User: The target is a bacterial PqqD family protein: MKENYIIKNNRIISRLIDGKMVILNSEGKTLYILNEIGTKIWELCDGSNRIKDIVSKLCHEYDIEKDIAKKDVLDFVNQLLQADLLFVSKDSGQE

The starting nanobody, numbered sequentially along its chain, is: QVQLQESGGGLVQAGGSLRLSCAVSGSISGIYLFGWYRQAPGKQREFVASINSDGSIDYRDSVKGRFTISRDNAKNTVYLQMNSLKPEDTAVYYCNAIGGPGSSYWLEILYWGQGTQVTVSS

Predicted complex (target, then binder):
């Protein structure tokens, strides 16, 4: 299995403001503001979901075409991984 | 990754001029707005000027006609020319940039610089 579970970096400060997740990077210089769907994805990055699980849950809840959702979730998660806001684990739930 | 570093601040007498620079490192792809903000001690950070990717420019009313924002894409640099400076312009000036990743609009990213002090003596 090549797909890893996605988990938030627990050193990152985040706060829900007016329905949007606001995330400050560790250096305090970059602010990430997530809309409703981005906030949902962020909340799903709890160590229990892989990319395919996140895509499936979004398509179930929202009217998003599956191939578009897969591409957009990958782009979104990769951006947050590159920013050290998320990391991957081979085991569900941790690390 | 985009990083911003301001320079060009300093002490100047009222009526004088300063030119602030904001060096932008990293890929600027996906950035659609550059701006200047300022913060005086004990006050909230306030908008000064912005320049959109389509060339639209906006200014705070109190600086209109005195300040000019511009950008040099070859040097990845954003400028604020400040003329006819007044003591009330005294503040730390911050450059910022706003963008998002490609076609995904689930995320907006705000980048901030470190700030540069501008002090205008009467």
């Amino acid at each position: 299995m090549k797909e890893n579970y996605i988990i938030k970096n627990n050193r990152i400060i985040s706060r829900l403001i007016d329905g949007k997740m606001v995330i400050l990077n560790s250096e305090g210089k970059t602010l990430y503001i997530l809309n409703e769907i981005g906030t949902k994805i962020w909340e799903l990055c709890d160590g229990s979901n892989r990319i395919k699980d996140i895509v499936s849950k979004l398509c179930h809840e929202y009217d998003i075409e599956k191939d578009i959702a897969k591409k957009d979730v990958l782009d979104f998660v990769n951006q947050l991984l590159q920013a050290d806001l998320l990391f991957v684990s081979k085991d569900s739930g941790q690390e | 990754q985009v990083q911003l570093q301001e320079s060009g601040g300093g002490l100047v007498q009222a009526g004088g001029s300063l030119r602030l620079s904001c060096a932008v490192s990293g890929s600027i792809s996906g950035i659609y707005l550059f701006g200047w903000y300022r913060q005086a001690p004990g006050k909230q950070r306030e908008f000064v000027a912005s320049i959109n990717s389509d060339g639209s420019i906006d200014y705070r009313d109190s600086v209109k006609g005195r300040f000019t924002i511009s950008r040099d894409n070859a040097k990845n640099t954003v400028y604020l020319q400040m003329n006819s400076l007044k003591p009330e312009d005294t503040a730390v000036y911050y450059c910022n940039a706003i963008g998002g990743p490609g076609s995904s609009y689930w995320l907006e990213i705000l980048y901030w610089g470190q700030g540069t002090q501008v002090t205008v003596s009467s």

All structures and outcomes here come from computed models of the complex, not from measurements. What does the first step, W106H, do?

Model: The design is less likely to bind, by the model. Trp106, in the binder's CDR3, pairs its backbone with target Asn35 and rests against Asn35, Ile37, Ile41, Asp72, Val73 and Phe76. The mutant has no reliable pose, but the smaller, more polar histidine probably suits this largely hydrophobic patch poorly.

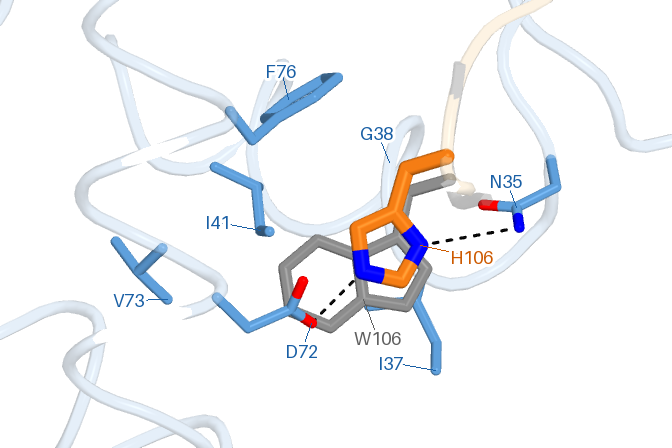
W106H near target Ile37, Ile41 and Phe76, with the old side chain gray, the new one orange and target residues blue. The close-ups each come from a single predicted structure, whose polar contacts are dashed; the discussion ignores those that don't recur across predictions.

User: What about S103R/E108Y/I109M?

Model: The calculation disfavors it. In the incumbent's CDR3, Ser103 hydrogen-bonds to target Lys71, Glu108 pairs its backbone with target Ile33, and Ile109 lies against target Tyr32. The mutant's placement is uncertain, and the loss cannot be assigned to any one mutation.

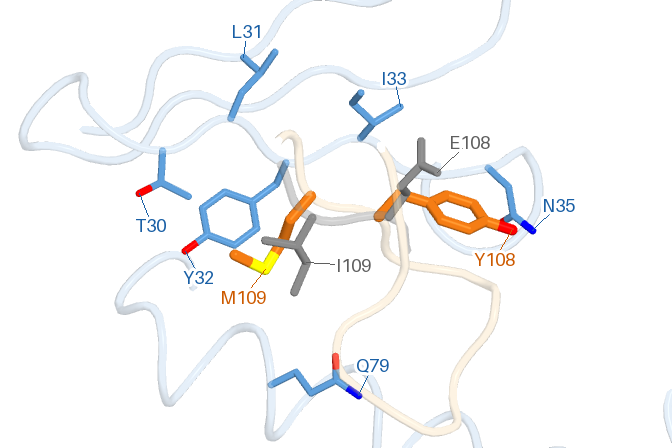
E108Y and I109M beside target Tyr32, Ile33 and Gln79.

User: And E108K alone?

Model: It is also disfavored. Lysine could in principle keep the backbone hydrogen bond to target Ile33, so that contact does not explain the result. The charge reversal may matter, but there is no dependable structure to show how.

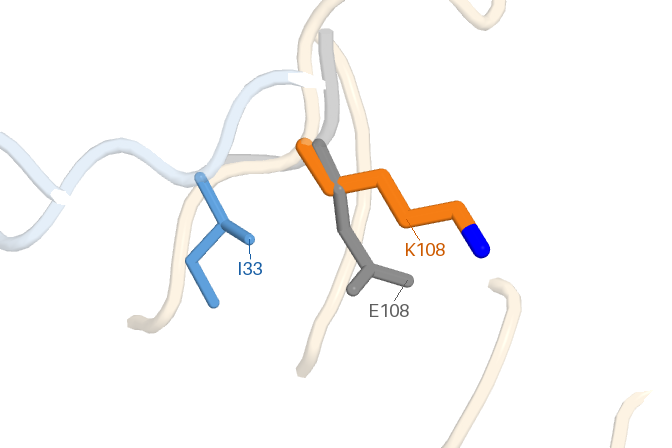
E108K next to target Ile33.

User: How does L33Y/S104Y/W106P fare?

Model: By the model, it is less likely to bind. The binder's Leu33, in CDR1, has no consistent target contact, and its Ser104 only grazes target Asp72 and Phe76. Losing the well-packed Trp106 is the natural suspect, though this step neither separates the mutations nor yields a clear pose.

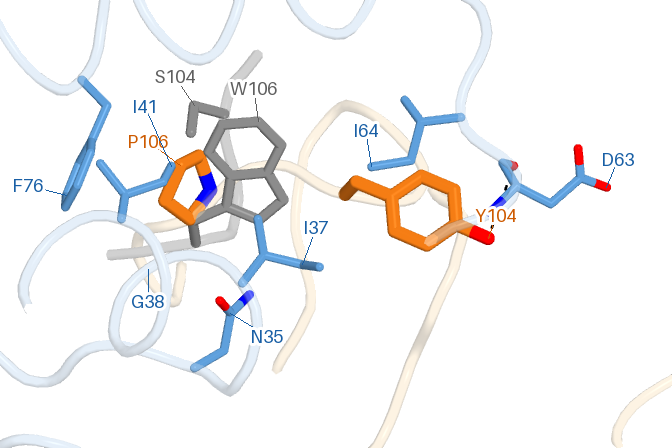
W106P and S104Y with target Asn35, Ile37, Ile64 and Phe76.

User: What does W106P do by itself?

Model: It is disfavored on its own too. Proline has no backbone NH to donate, restricts the chain's shape and offers far less surface than tryptophan. It could therefore spoil both the pairing with target Asn35 and the surrounding packing, although its contacts remain unresolved.

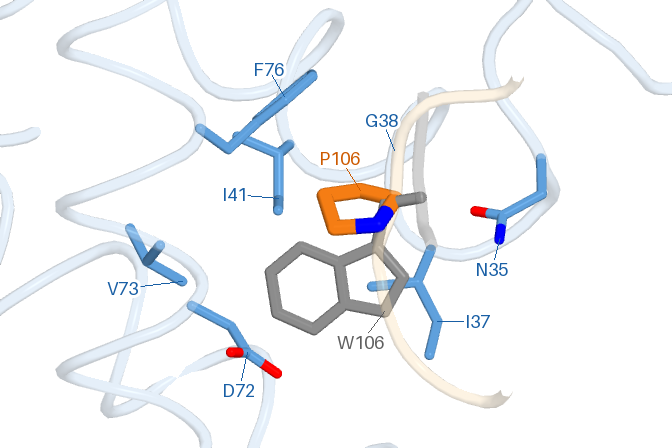
W106P among target Asn35, Ile37, Ile41 and Phe76.

User: What happens with I109T?

Model: The model makes it less likely to bind. Threonine keeps isoleucine's branching but is smaller and carries a hydroxyl. It plausibly offers a poorer surface to the ring of target Tyr32, though the mutant cannot be placed reliably.

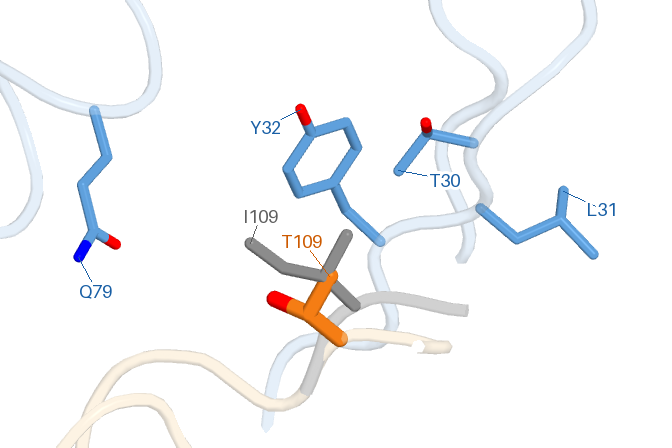
I109T near target Tyr32 and Gln79.

User: And L110F?

Model: This design is more likely to bind, by the model, and becomes the incumbent. Leu110, in CDR3, pairs its backbone with target Leu31 and touches that residue. Phe110 keeps both interactions and also reaches target Ile33, suggesting that the broader ring covers more of this strand's hydrophobic face.

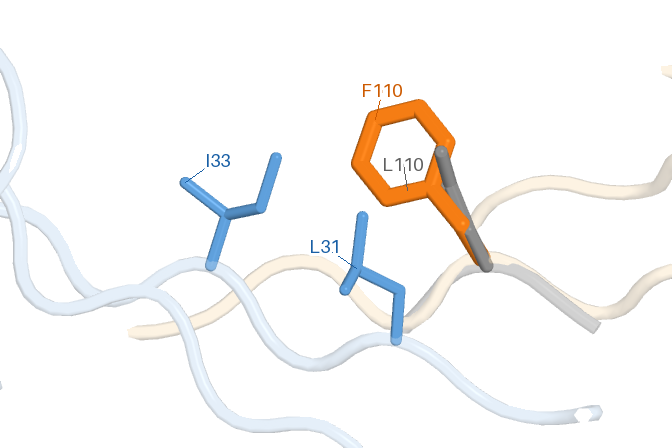
L110F alongside target Leu31 and Ile33.

User: With Phe110 carried forward, what does E108Y do?

Model: The calculation disfavors it. An aromatic ring replaces the acid at a position whose only evident contact is the backbone bond to target Ile33. With no trustworthy pose for the mutant, the contacts leave the loss unexplained.

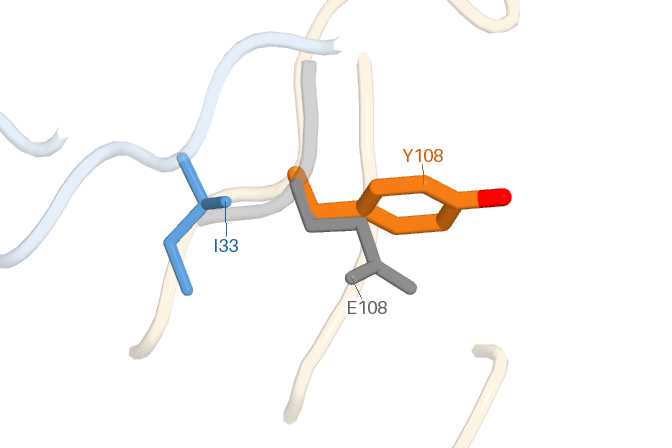
E108Y beside target Ile33.

User: How about Y111N?

Model: It is far less likely to bind, by the model. Tyr111, at the end of CDR3, leans on target Thr30. The short, polar asparagine probably cannot replace that ring's surface, though where the mutant sits is unclear.

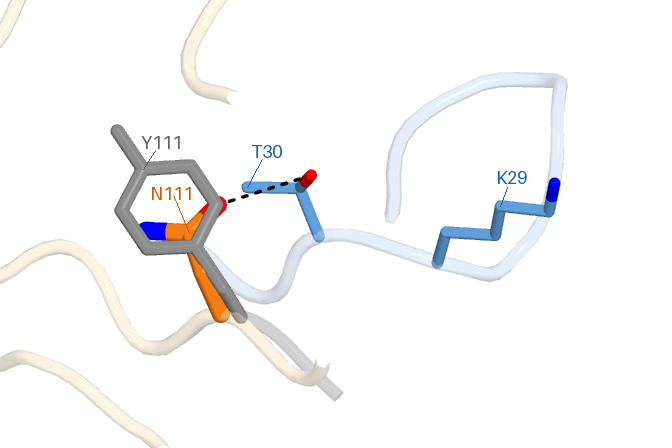
Y111N with target Lys29 and Thr30.

User: What is the outcome for Y105F?

Model: It is disfavored by the calculation. Tyr105, in CDR3, makes a backbone hydrogen bond to target Asn35, which removing the ring's hydroxyl need not disturb. The position may prefer a polar group, but the new geometry is too uncertain to confirm that.

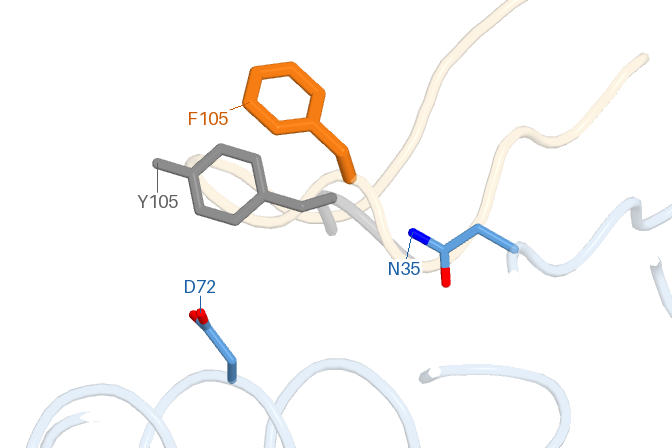
Y105F near target Asn35 and Asp72.

User: And W106F/E108L together?

Model: The calculation strongly disfavors the pair. One mutation shrinks the ring lying against target Ile37, Gly38, Ile41 and Phe76, and the other removes the acid opposite target Ile33. No firm pose emerges, and their effects cannot be separated.

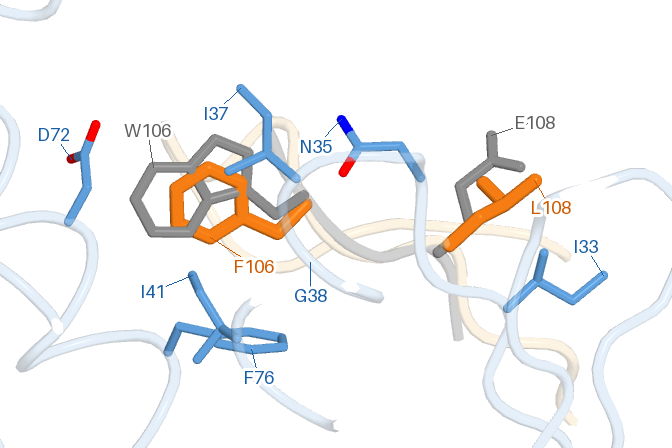
W106F and E108L with target Ile33, Asn35, Ile41 and Phe76.

User: What does P101L/G102T give?

Model: It is favored by the calculation, and both CDR3 mutations join Phe110 in the incumbent. Pro101 only brushes target Gln79, whereas Leu101 lies along the target helix against Asp75, Phe76 and Gln79. Thr102 has no steady contact, where glycine just grazes Gln79. Nearby, binder Leu107 gains contact with target Tyr32, and binder Ile109 with target Gln79. Leucine's reach is a plausible cause, but neither mutation is tested alone.

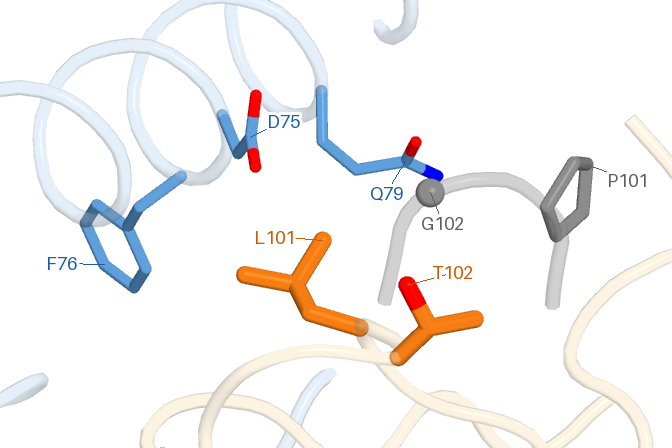
P101L and G102T by target Asp75, Phe76 and Gln79, with the old binder laid onto the new pose.

User: How does Y105L/W106F/F110L compare with that incumbent?

Model: It is much less likely to bind, by the model. It puts a nonpolar side chain beside target Asn35, shrinks the ring facing target Ile41 and Phe76, and reverses the favored mutation at 110. Any of these could contribute, and the prediction gives no dependable contacts.

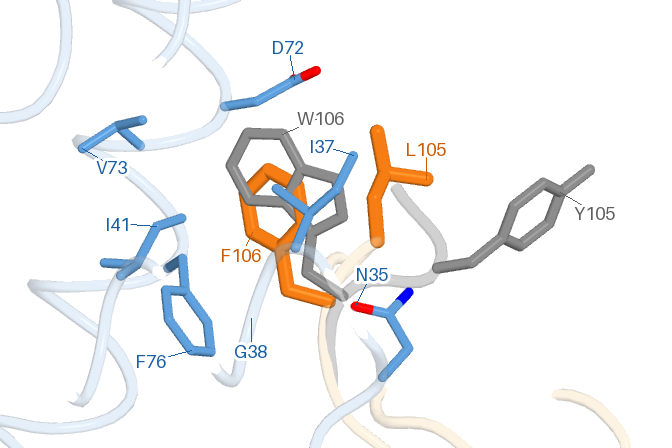
W106F and Y105L near target Asn35, Ile37, Asp72 and Phe76.

User: And just W106F/F110L?

Model: That is strongly disfavored as well. Binder Phe106 has a backbone hydrogen bond to target Asn35 and still touches Ile37 and Asp72, but it leaves Ile41, Val73 and Phe76 for Ile64. Binder Leu110 pairs its backbone with target Ile33 instead of Leu31, and binder Ile109 loses target Gln79. This suggests that CDR3 slips along the target strand, though neither mutation can be blamed alone.

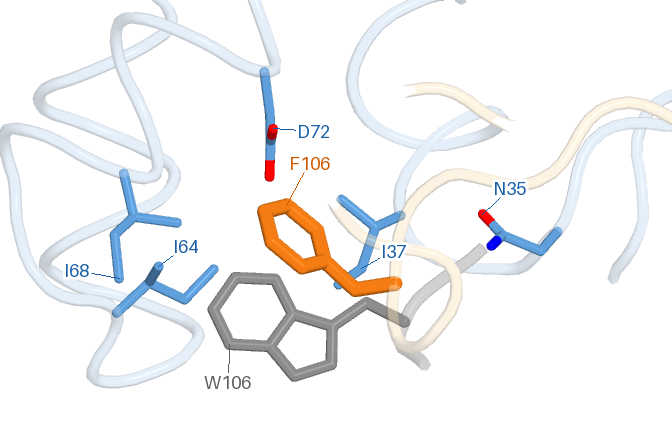
W106F with target Asn35, Ile37, Ile64 and Asp72, the old binder overlaid on the new pose.

User: What about E108S?

Model: The model finds it less likely to bind. Ser108 keeps the backbone bond to target Ile33, so the contacts do not account for the drop. Glutamate may contribute through longer-range electrostatics or by shaping the loop.

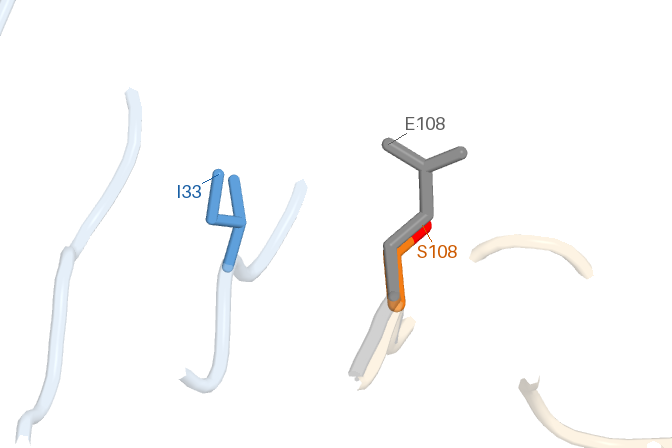
E108S opposite target Ile33.

User: What does S104T/W106F do?

Model: It is heavily disfavored by the calculation. In the incumbent, Ser104 touches target Asp72, and Trp106 sits against the target helices. The mutations add a branch to the first and trim the second, but without a credible pose the cause stays open.

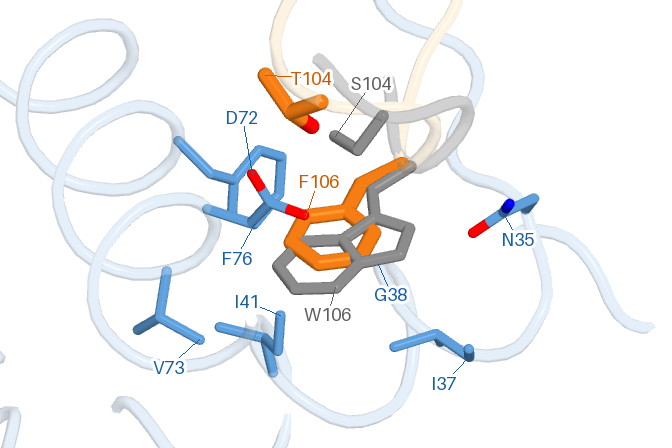
W106F and S104T among target Ile37, Ile41, Asp72 and Phe76.

User: And S104T/Y105D/W106F?

Model: This one is more likely to bind, by the model, and all three mutations enter the incumbent. Thr104 still touches target Asp72. Asp105 keeps the backbone hydrogen bond to target Asn35 and adds a side-chain bond to it. Phe106 pairs its backbone with that same asparagine and settles against target Ile37, Gly38, Ile41, Asp72 and Phe76.

Only Y105D separates this design from the previous step's, so it accounts for the turnaround in this background. Its carboxylate, a good acceptor for an asparagine amide, may hold the loop where the smaller ring can fit. Whether Thr104 and Phe106 are themselves improvements is unknown.

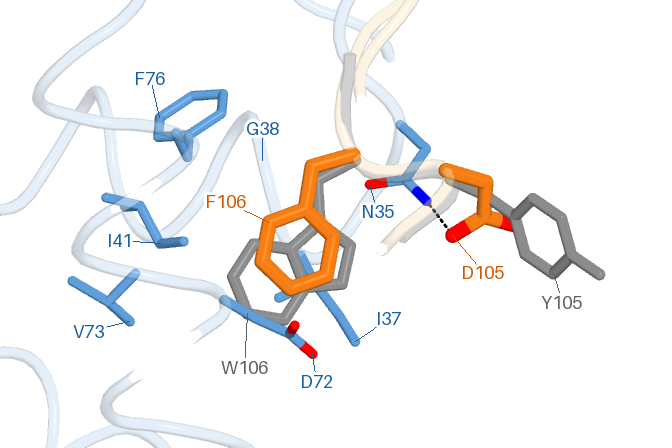
W106F and Y105D with target Asn35, Ile37, Gly38, Ile41 and Phe76.

User: What does E108S do in this background?

Model: Here it is far less likely to bind, by the model. The backbone bond to target Ile33 again survives, while the binder's framework Gln114 loses contact with target Lys29. That could reflect a shift further along the chain, but it hardly explains so large a drop.

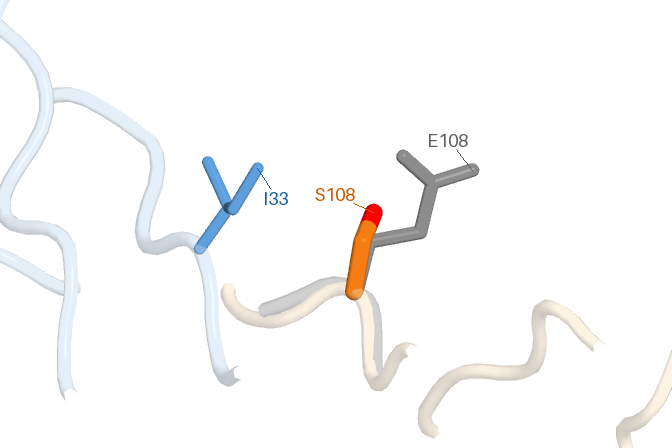
E108S shown with target Ile33.

User: Which design is best overall?

Model: It carries P101L/G102T/S104T/Y105D/W106F/F110L. The calculation favors it strongly over the start, and its predicted interface is moderately confident.

Its sequence is: QVQLQESGGGLVQAGGSLRLSCAVSGSISGIYLFGWYRQAPGKQREFVASINSDGSIDYRDSVKGRFTISRDNAKNTVYLQMNSLKPEDTAVYYCNAIGGLTSTDFLEIFYWGQGTQVTVSS

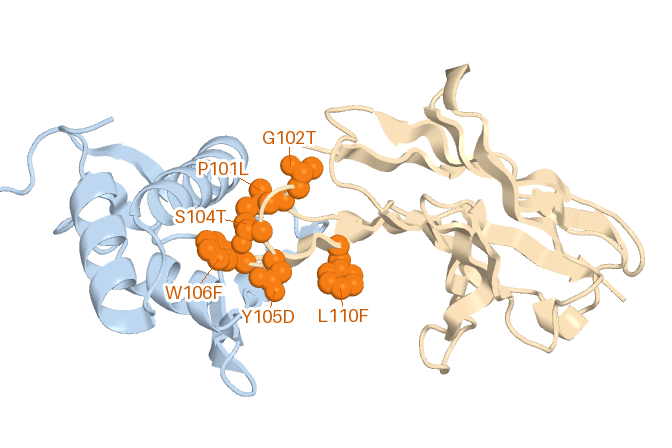
The whole final complex, with the target pale blue, the binder pale orange and side chains that differ from the start as orange spheres.

User: What does this target want from a binder?

Model: The predictions favor an extended chain running alongside the target's strand, with the backbones of binder positions 106, 108, 110 and 112 bonded to target Asn35, Ile33, Leu31 and Lys29 respectively.

Position 106 is best given a hydrophobic aromatic ring to meet target Ile37, Ile41 and Phe76. Tryptophan serves, while phenylalanine is favored only together with Thr104 and Asp105, whose side chain bonds to target Asn35. The model also prefers Phe110 over target Ile33, and Leu101, introduced with Thr102, against target Asp75, Phe76 and Gln79. It favors keeping Ile109 on target Tyr32, Tyr111 on target Thr30, and Glu108, even though that residue's only evident contact is through its backbone.

The predictions argue against histidine or proline at 106, threonine at 109, asparagine at 111, phenylalanine at 105, and lysine, tyrosine or serine at 108. They also favor judging neighboring mutations together, since a change at 105 can turn a strongly disfavored combination into a favored one.